The target is a T9SS C-terminal target domain-containing protein from Mariniphaga sediminis.

Target sequence: MVFFSSASQKIQMRANDQDGTMAVSLFSPGGQLVRQNTLRSTGRNGLVDIFCTRGLSPGLYLVAIEMEKEIQCSKIVIFK

Starting antibody Fv, numbered sequentially along each chain: VH: EVQLVESGGGLVQPGGSLRLSCAASGYDYNVGAAHWVRQAPGKGLEWVGYNYPGLDVSNYNEKFKGRFTISSDKSKNTAYLQMNSLRAEDTAVYYCSRQYVLSNVHYWGQGTLVTVSS VL: DIQMTQSPSSLSASVGDRVTITCRASQASSNNRAWYQQKPGKAPKLLIYSTSRLHTGVPSRFSGSGSGTDFTLTISSLQPEDFATYYCQEDYNGILTFGQGTKVEIK

The predicted pose of the binder on its target:
Amino acid sequence: MVFFSSASQKIQMRANDQDGTMAVSLFSPGGQLVRQNTLRSTGRNGLVDIFCTRGLSPGLYLVAIEMEKEIQCSKIVIFK
Amino acid sequence: EVQLVESGGGLVQPGGSLRLSCAASGYDYNVGAAHWVRQAPGKGLEWVGYNYPGLDVSNYNEKFKGRFTISSDKSKNTAYLQMNSLRAEDTAVYYCSRQYVLSNVHYWGQGTLVTVSS
Amino acid sequence: DIQMTQSPSSLSASVGDRVTITCRASQASSNNRAWYQQKPGKAPKLLIYSTSRLHTGVPSRFSGSGSGTDFTLTISSLQPEDFATYYCQEDYNGILTFGQGTKVEIK
Repeated sequence: MVFFSSASQKIQMRANDQDGTMAVSLFSPGGQLVRQNTLRSTGRNGLVDIFCTRGLSPGLYLVAIEMEKEIQCSKIVIFK
Repeated sequence: EVQLVESGGGLVQPGGSLRLSCAASGYDYNVGAAHWVRQAPGKGLEWVGYNYPGLDVSNYNEKFKGRFTISSDKSKNTAYLQMNSLRAEDTAVYYCSRQYVLSNVHYWGQGTLVTVSS
Repeated sequence: DIQMTQSPSSLSASVGDRVTITCRASQASSNNRAWYQQKPGKAPKLLIYSTSRLHTGVPSRFSGSGSGTDFTLTISSLQPEDFATYYCQEDYNGILTFGQGTKVEIK
């Protein structure tokens, strides 16, 4: 599950049952890639910061989380 | 192993339209971006744009915006390049490529030739 | 726009030679840089990604390095199968920019 935290100005994910390296990508609705990062997930329950949202305009963004042979996609609204 | 096969190239008159296809096999099509790259005869490589099938979003080299559209059909594991208002300078071999940042899996098709000539 | 200037445009070398090809980006905007090999009539083949990481199956005589605006491809001991054209590439937020190519020819 991926969500925006306005208090920390972060996009975060809840790490469940997944262990390994992942590539995370943030797209504008128009298709421009605006952030990309590589992260290690331990597969433990908890919050993982995947992007800092400083410098991003409020609005809708698309998040892709790629693992070796799997992808998860989410829509996120950034505000304030 | 993933294989990419381009098709749909051929001879077309200036002002015409053509749709190229890139069929993928052997992998989950939703992972990574599907790029189109072209190479004019005797020239270097030029990026056309991408589609990210997992999110169904596209982005383009500004040079082609308005004339070219990149899309995909996940049910057929196929990416498309729709080219309109073709000009002689669009003559090139068109490659599709799947490029993955996380893994060492980078694939290119063999290319399809588009010739724009009267 | 990011522009890539690749040098030399061509070179002649003998089997066993050390070959270095350089690329200069107009801006220091990315660490996601790649090198490709292309033979006539064939699609480009990835050699190096992320500036210095060797792609699977590529011989260890190939290496990449660089920082800022400058990065290089080195072939430590040129082999007969290495005669080809080489391209550098930068990936800036999904936008790909290629150098103009370097043709490596047998002396």

All structures here are models, and every effect on binding is predicted from them rather than measured.

The first candidate changes VH glycine 54 to alanine, leucine 55 to isoleucine and valine 101 to leucine, and is predicted to bind worse than the starting design, our baseline. In the baseline, Leu55 rests against target Phe27, Leu62 and Cys73, while Gly54 and Val101 only graze the target. The variant has no reliable docking geometry, so we cannot trace the loss to any one change.

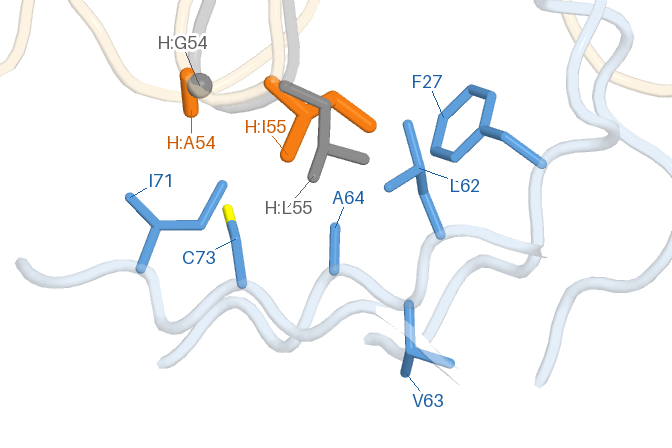
VH leucine 55 to isoleucine and glycine 54 to alanine near target Phe27, Leu62 and Cys73, with old side chains gray, new ones orange and target residues blue. Only one of the repeated predictions is pictured each time, with dashes for its possible hydrogen bonds; the text counts only contacts that most of the models share.

Carrying VL asparagine 93 to tryptophan, the Fv probably binds no differently from the baseline. Asn93 just brushes target Leu33, whereas the indole lies along Leu33, Val34, Arg35 and Gln36. There is room for a large ring, but covering more surface brings no evident benefit, and Asn93 stays.

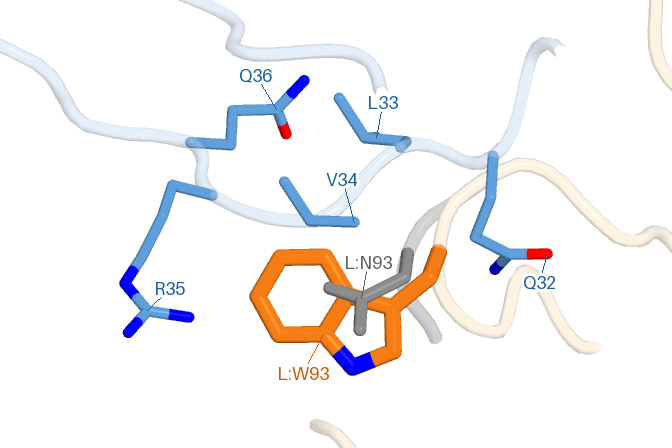
VL asparagine 93 to tryptophan beside target Leu33 through Gln36.

With VH valine 101 to leucine alone, the predicted association seems to hold. The longer side chain turns a glancing contact with target Gln36 into proper packing, without earning a place in the baseline. This shifts suspicion for the first candidate's loss toward positions 54 and 55.

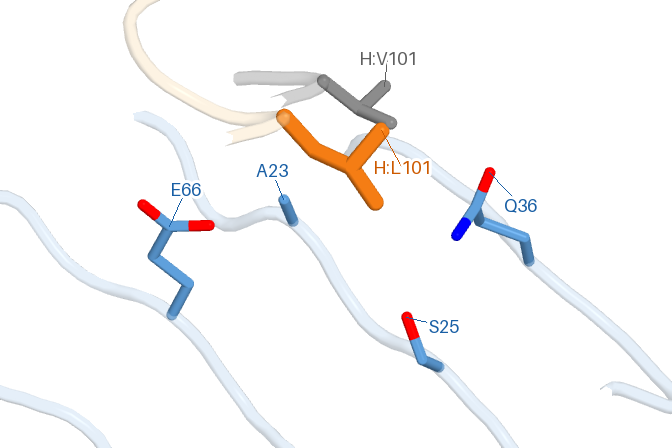
VH valine 101 to leucine near target Gln36.

With VH tyrosine 50 to phenylalanine, VH tyrosine 52 to arginine and VL asparagine 93 to tyrosine, the Fv likely ranks far below the baseline as a binder. Both original VH tyrosines lean on target Phe27; Tyr50 also hydrogen-bonds to the target's Gly31 backbone, and Tyr52 meets its Ala64. Removing a hydroxyl and putting charge against a hydrophobic patch could each hurt, but the variant finds no convincing pose and the changes cannot be separated.

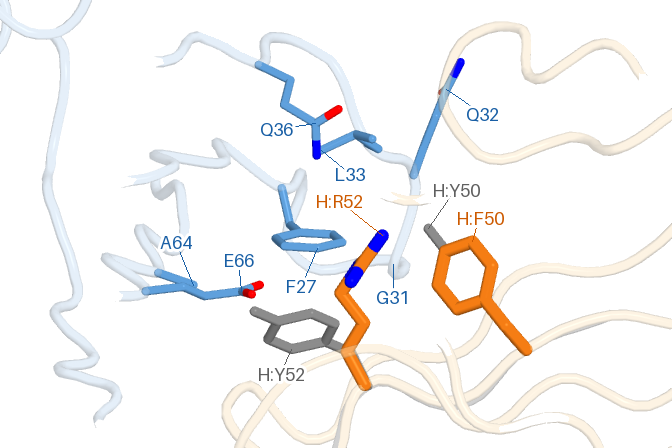
VH tyrosine 52 to arginine and tyrosine 50 to phenylalanine, overlaid on the baseline pose near target Phe27, Gly31 and Ala64.

The VL glycine 94 to methionine variant is predicted to be a far better binder. Glycine hardly reaches target Leu33, while methionine settles against both Leu33 and Phe27, presumably filling a hydrophobic gap with its flexible side chain. The pose also shifts: VH Val31 and the VH Gly32 backbone engage target Glu66, and VH Leu55 reaches target Ala64. This becomes the baseline.

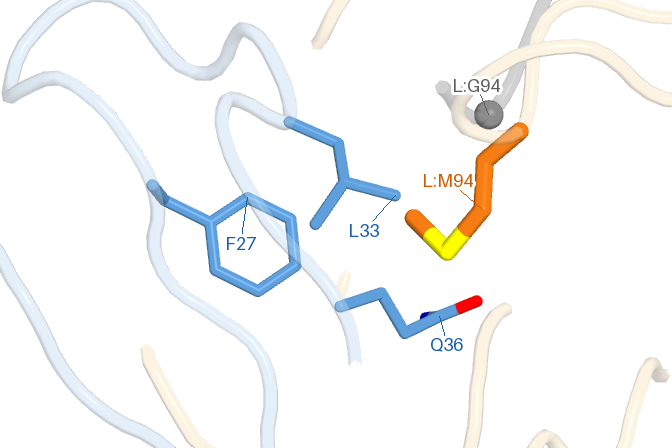
VL glycine 94 to methionine beside target Phe27 and Leu33.

Carrying VH leucine 102 to valine, the Fv is expected to bind about as well as this new baseline. Valine keeps leucine's contacts with target Thr21, Met22, Ala23 and Met67 and adds Glu66. VH Tyr52 also gains packing against that glutamate, but VH Gly32 loses its backbone hydrogen bond to it. The exchange looks even, and Leu102 stays.

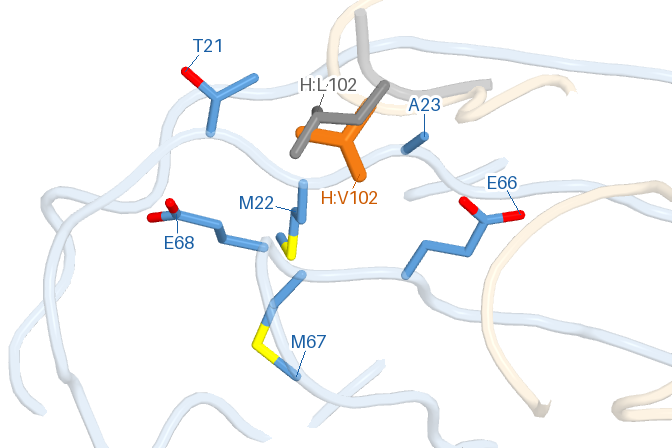
VH leucine 102 to valine among target Thr21, Ala23, Glu66 and Met67.

With VH valine 101 to leucine, VH leucine 102 to valine and VL asparagine 93 to leucine together, the modelled association improves. Residue 101 gives up target Ala23 and Gln36, and residue 102 gives up Met22 and Ala23, but both now make backbone hydrogen bonds to Glu66. VL Leu93 extends from target Leu33 to Arg35. Each VH change was neutral when tried alone, so the gain may come from their pairing, from Leu93, or from both. All three carry forward.

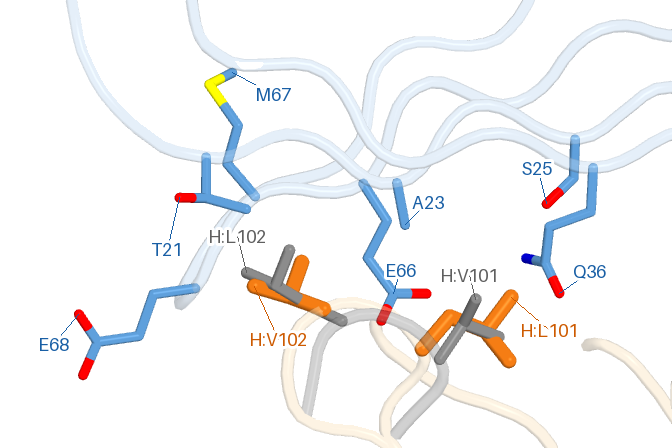
VH leucine 102 to valine and valine 101 to leucine around target Thr21, Glu66 and Met67.

With VL isoleucine 95 to arginine, the Fv likely ranks alongside the baseline as a binder. Neither side chain makes a lasting target contact. The hydrogen bonds from VH Tyr50 to the target's Leu33 backbone and from the VH Val102 backbone to target Glu66 disappear, apparently at little cost. The baseline is unchanged.

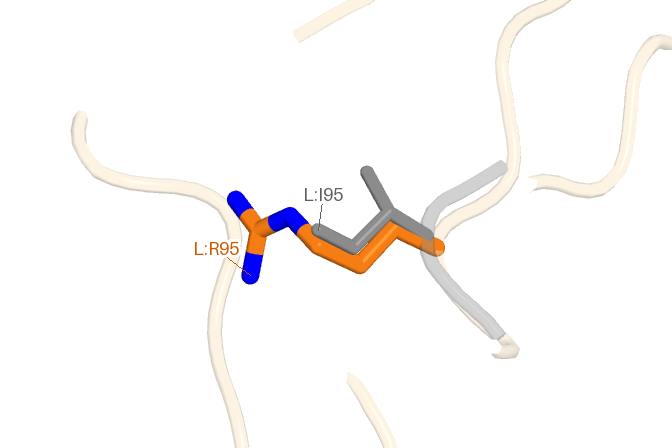
VL isoleucine 95 to arginine, with no target residue near enough to draw.

The variant with VH valine 57 to isoleucine, VH valine 102 to threonine and VL arginine 53 to serine is a worse predicted binder. Ile57 keeps target Phe27 but loses Gly31, and Thr102 picks up Met22 but drops the backbone bond to Glu66. VH Tyr50 loses its packing and hydrogen bonds, while VH Asn59 gains a bond to target Gln32. VL position 53 has no consistent contact either way. Any of the changes could contribute, and none is kept.

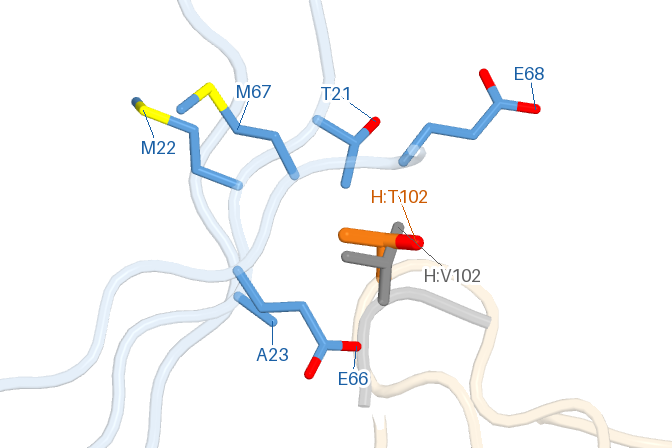
VH valine 102 to threonine near target Thr21, Met22, Glu66 and Met67.

Carrying VH valine 57 to isoleucine and valine 102 to threonine, now with VL isoleucine 95 to arginine, the Fv probably binds as well as the baseline, which stays. Here Ile57 keeps both target Phe27 and Gly31, and VH Asn59 bonds to the Gly31 backbone. The Tyr50 contacts and residue 102's bond to Glu66 vanish again, so those losses alone cannot explain the previous result. The difference may involve VL Ser53 or Arg95, though neither touches the target steadily.

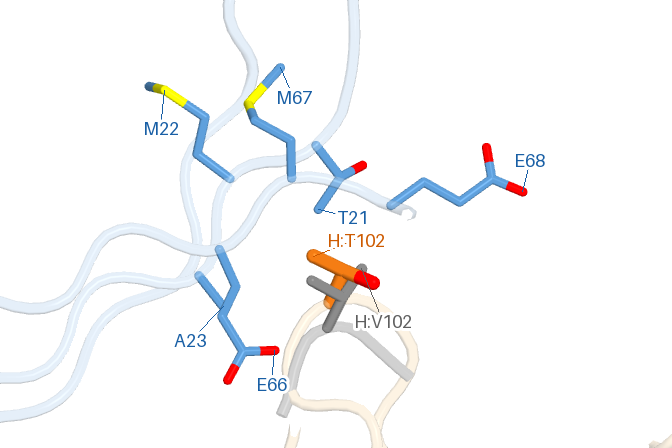
VH valine 102 to threonine beside target Thr21, Glu66 and Met67.

With VH leucine 101 to valine, VL leucine 93 to asparagine and VL methionine 94 to leucine, the predicted association deteriorates. Val101 still bonds to target Glu66, and Leu94 meets Phe27 and Leu33 just as methionine does. Asn93 no longer reaches target Arg35, and VH Tyr50 loses its bond to Leu33. The contacts differ too little to give a clear explanation; undoing part of an earlier gain, or a poorer fit of branched leucine at 94, could be responsible. The baseline stands.

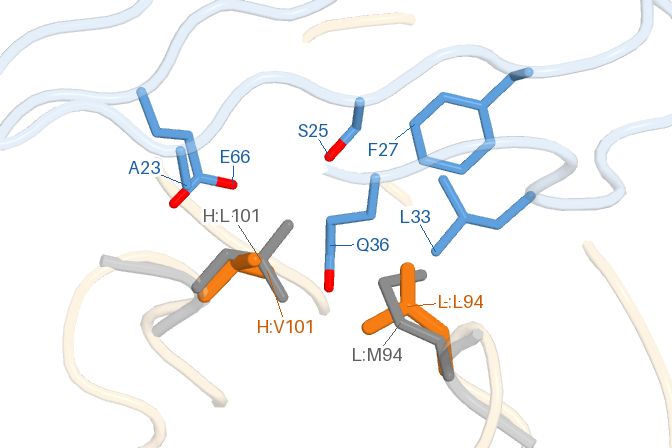
VH leucine 101 to valine and VL methionine 94 to leucine, with target Glu66, Phe27 and Leu33.

With VH glycine 32 to serine, glycine 54 to arginine and leucine 55 to isoleucine, the Fv likely ranks far below the baseline as a binder. Arg54 gains packing against target Ile71 and Cys73 and a bond to the Ile71 backbone. But Ser32 loses glycine's backbone bond to Glu66, Ile55 loses Ala64, VH Val31 leaves Glu66, and VH Tyr50 lets go of Phe27 and Gly31. Added bulk may unseat these loops. Ile55 has now appeared in two losing candidates, though never alone.

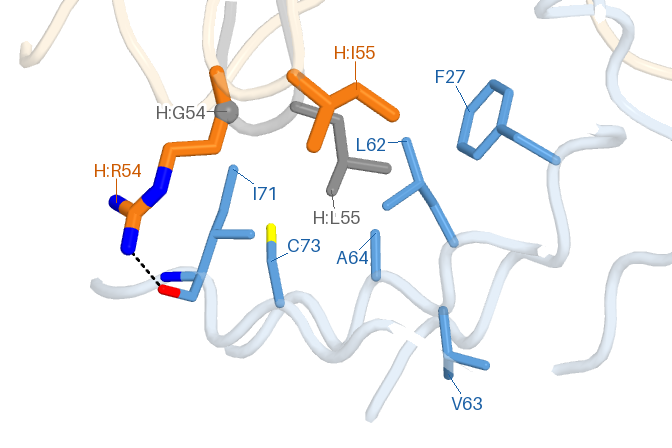
VH leucine 55 to isoleucine and glycine 54 to arginine near target Phe27, Ala64, Ile71 and Cys73.

The variant with VH aspartate 28 to asparagine, tyrosine 29 to phenylalanine and glycine 54 to alanine is predicted to be a better binder. Asp28 only skims target Lys69, whereas Asn28 hydrogen-bonds to its backbone, perhaps because an amide can donate where a carboxylate cannot. Ala54 sets a methyl against target Ile71, although VH Leu55 slips off Ala64. Position 29 makes no regular contact before or after. The credit stays with the group, which becomes the baseline, and Ala54 is evidently acceptable with Leu55 beside it.

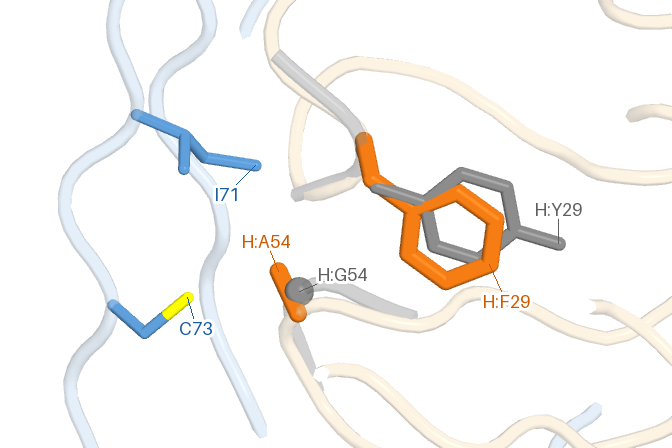
VH glycine 54 to alanine and tyrosine 29 to phenylalanine, with target Ile71 and Cys73.

Carrying VH tyrosine 50 to asparagine, the Fv is probably a far weaker binder. Tyrosine sits against target Phe27 and bonds to the backbone at Gly31 and Leu33; asparagine holds none of these, presumably because it is too short. Since an earlier candidate tolerated losing those contacts with the ring still present, the ring may also help shape the binding site. Tyr50 stays.

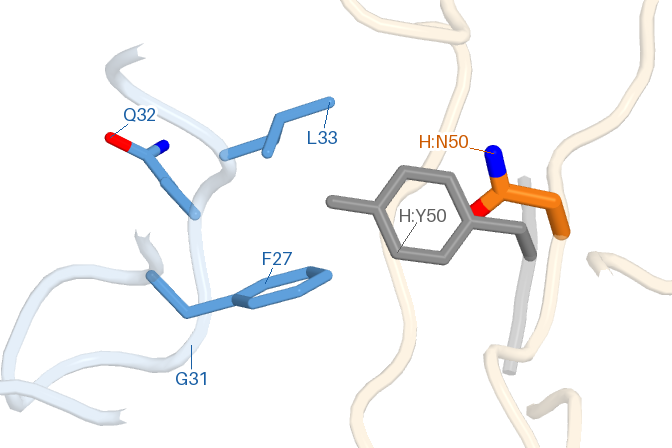
VH tyrosine 50 to asparagine beside target Phe27, Gly31 and Leu33.

With VH tyrosine 50 to glycine, leucine 55 to threonine and tyrosine 100 to asparagine, the predicted association deteriorates sharply. Gly50 loses tyrosine's contacts, Thr55 keeps target Phe27 and Leu62 but not Cys73, and position 100 remains peripheral. VH Leu101 and Val102 also lose their backbone bonds to target Glu66. Removing Tyr50 could be enough to explain the result, though the other changes may add to it.

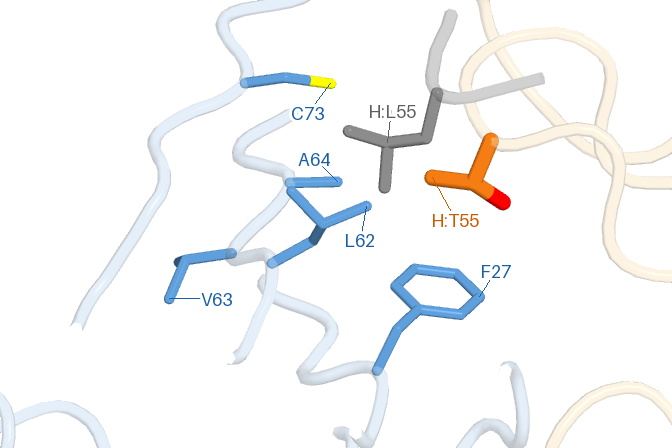
VH leucine 55 to threonine near target Phe27, Leu62 and Cys73.

The best design therefore carries VH Asn28, Phe29, Ala54, Leu101 and Val102 with VL Leu93 and Met94. It has a confidently modelled interface and is predicted to bind far better than the start.

Final sequence: VH: EVQLVESGGGLVQPGGSLRLSCAASGYNFNVGAAHWVRQAPGKGLEWVGYNYPALDVSNYNEKFKGRFTISSDKSKNTAYLQMNSLRAEDTAVYYCSRQYLVSNVHYWGQGTLVTVSS VL: DIQMTQSPSSLSASVGDRVTITCRASQASSNNRAWYQQKPGKAPKLLIYSTSRLHTGVPSRFSGSGSGTDFTLTISSLQPEDFATYYCQEDYLMILTFGQGTKVEIK

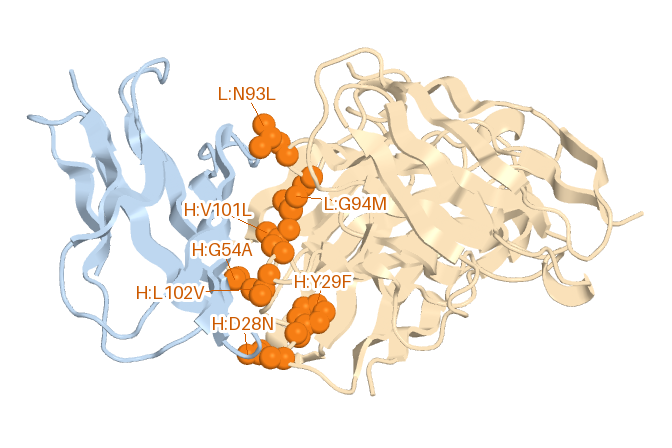
The final complex, with the target pale blue, the Fv pale orange and side chains that differ from the start as orange spheres.

The predictions favor surrounding target Phe27 with aromatic and aliphatic side chains: VH Tyr50, Tyr52, Leu55 and Val57, and VL Met94. The best evidence is for methionine at VL 94, which bridges Phe27 and Leu33, and for tyrosine at VH 50, whose hydroxyl can also reach the target backbone. Target Glu66 is the polar anchor, held by VH Tyr52 and the backbones of VH Gly32, Leu101 and Val102, although individual bonds to it can be spared. Around the edges, combined changes support a small hydrophobic residue at VH 54 against target Ile71, an amide at VH 28 for the Lys69 backbone, and leucine at VL 93 along Leu33 to Arg35.

The models argue most clearly against shrinking VH Tyr50. Replacing VH Gly32 or Leu55, or putting arginine at VH 52 or 54, also looks risky, though these were only tried alongside other changes. Extra contact is not enough in itself: tryptophan at VL 93 covers more of the target with no predicted gain.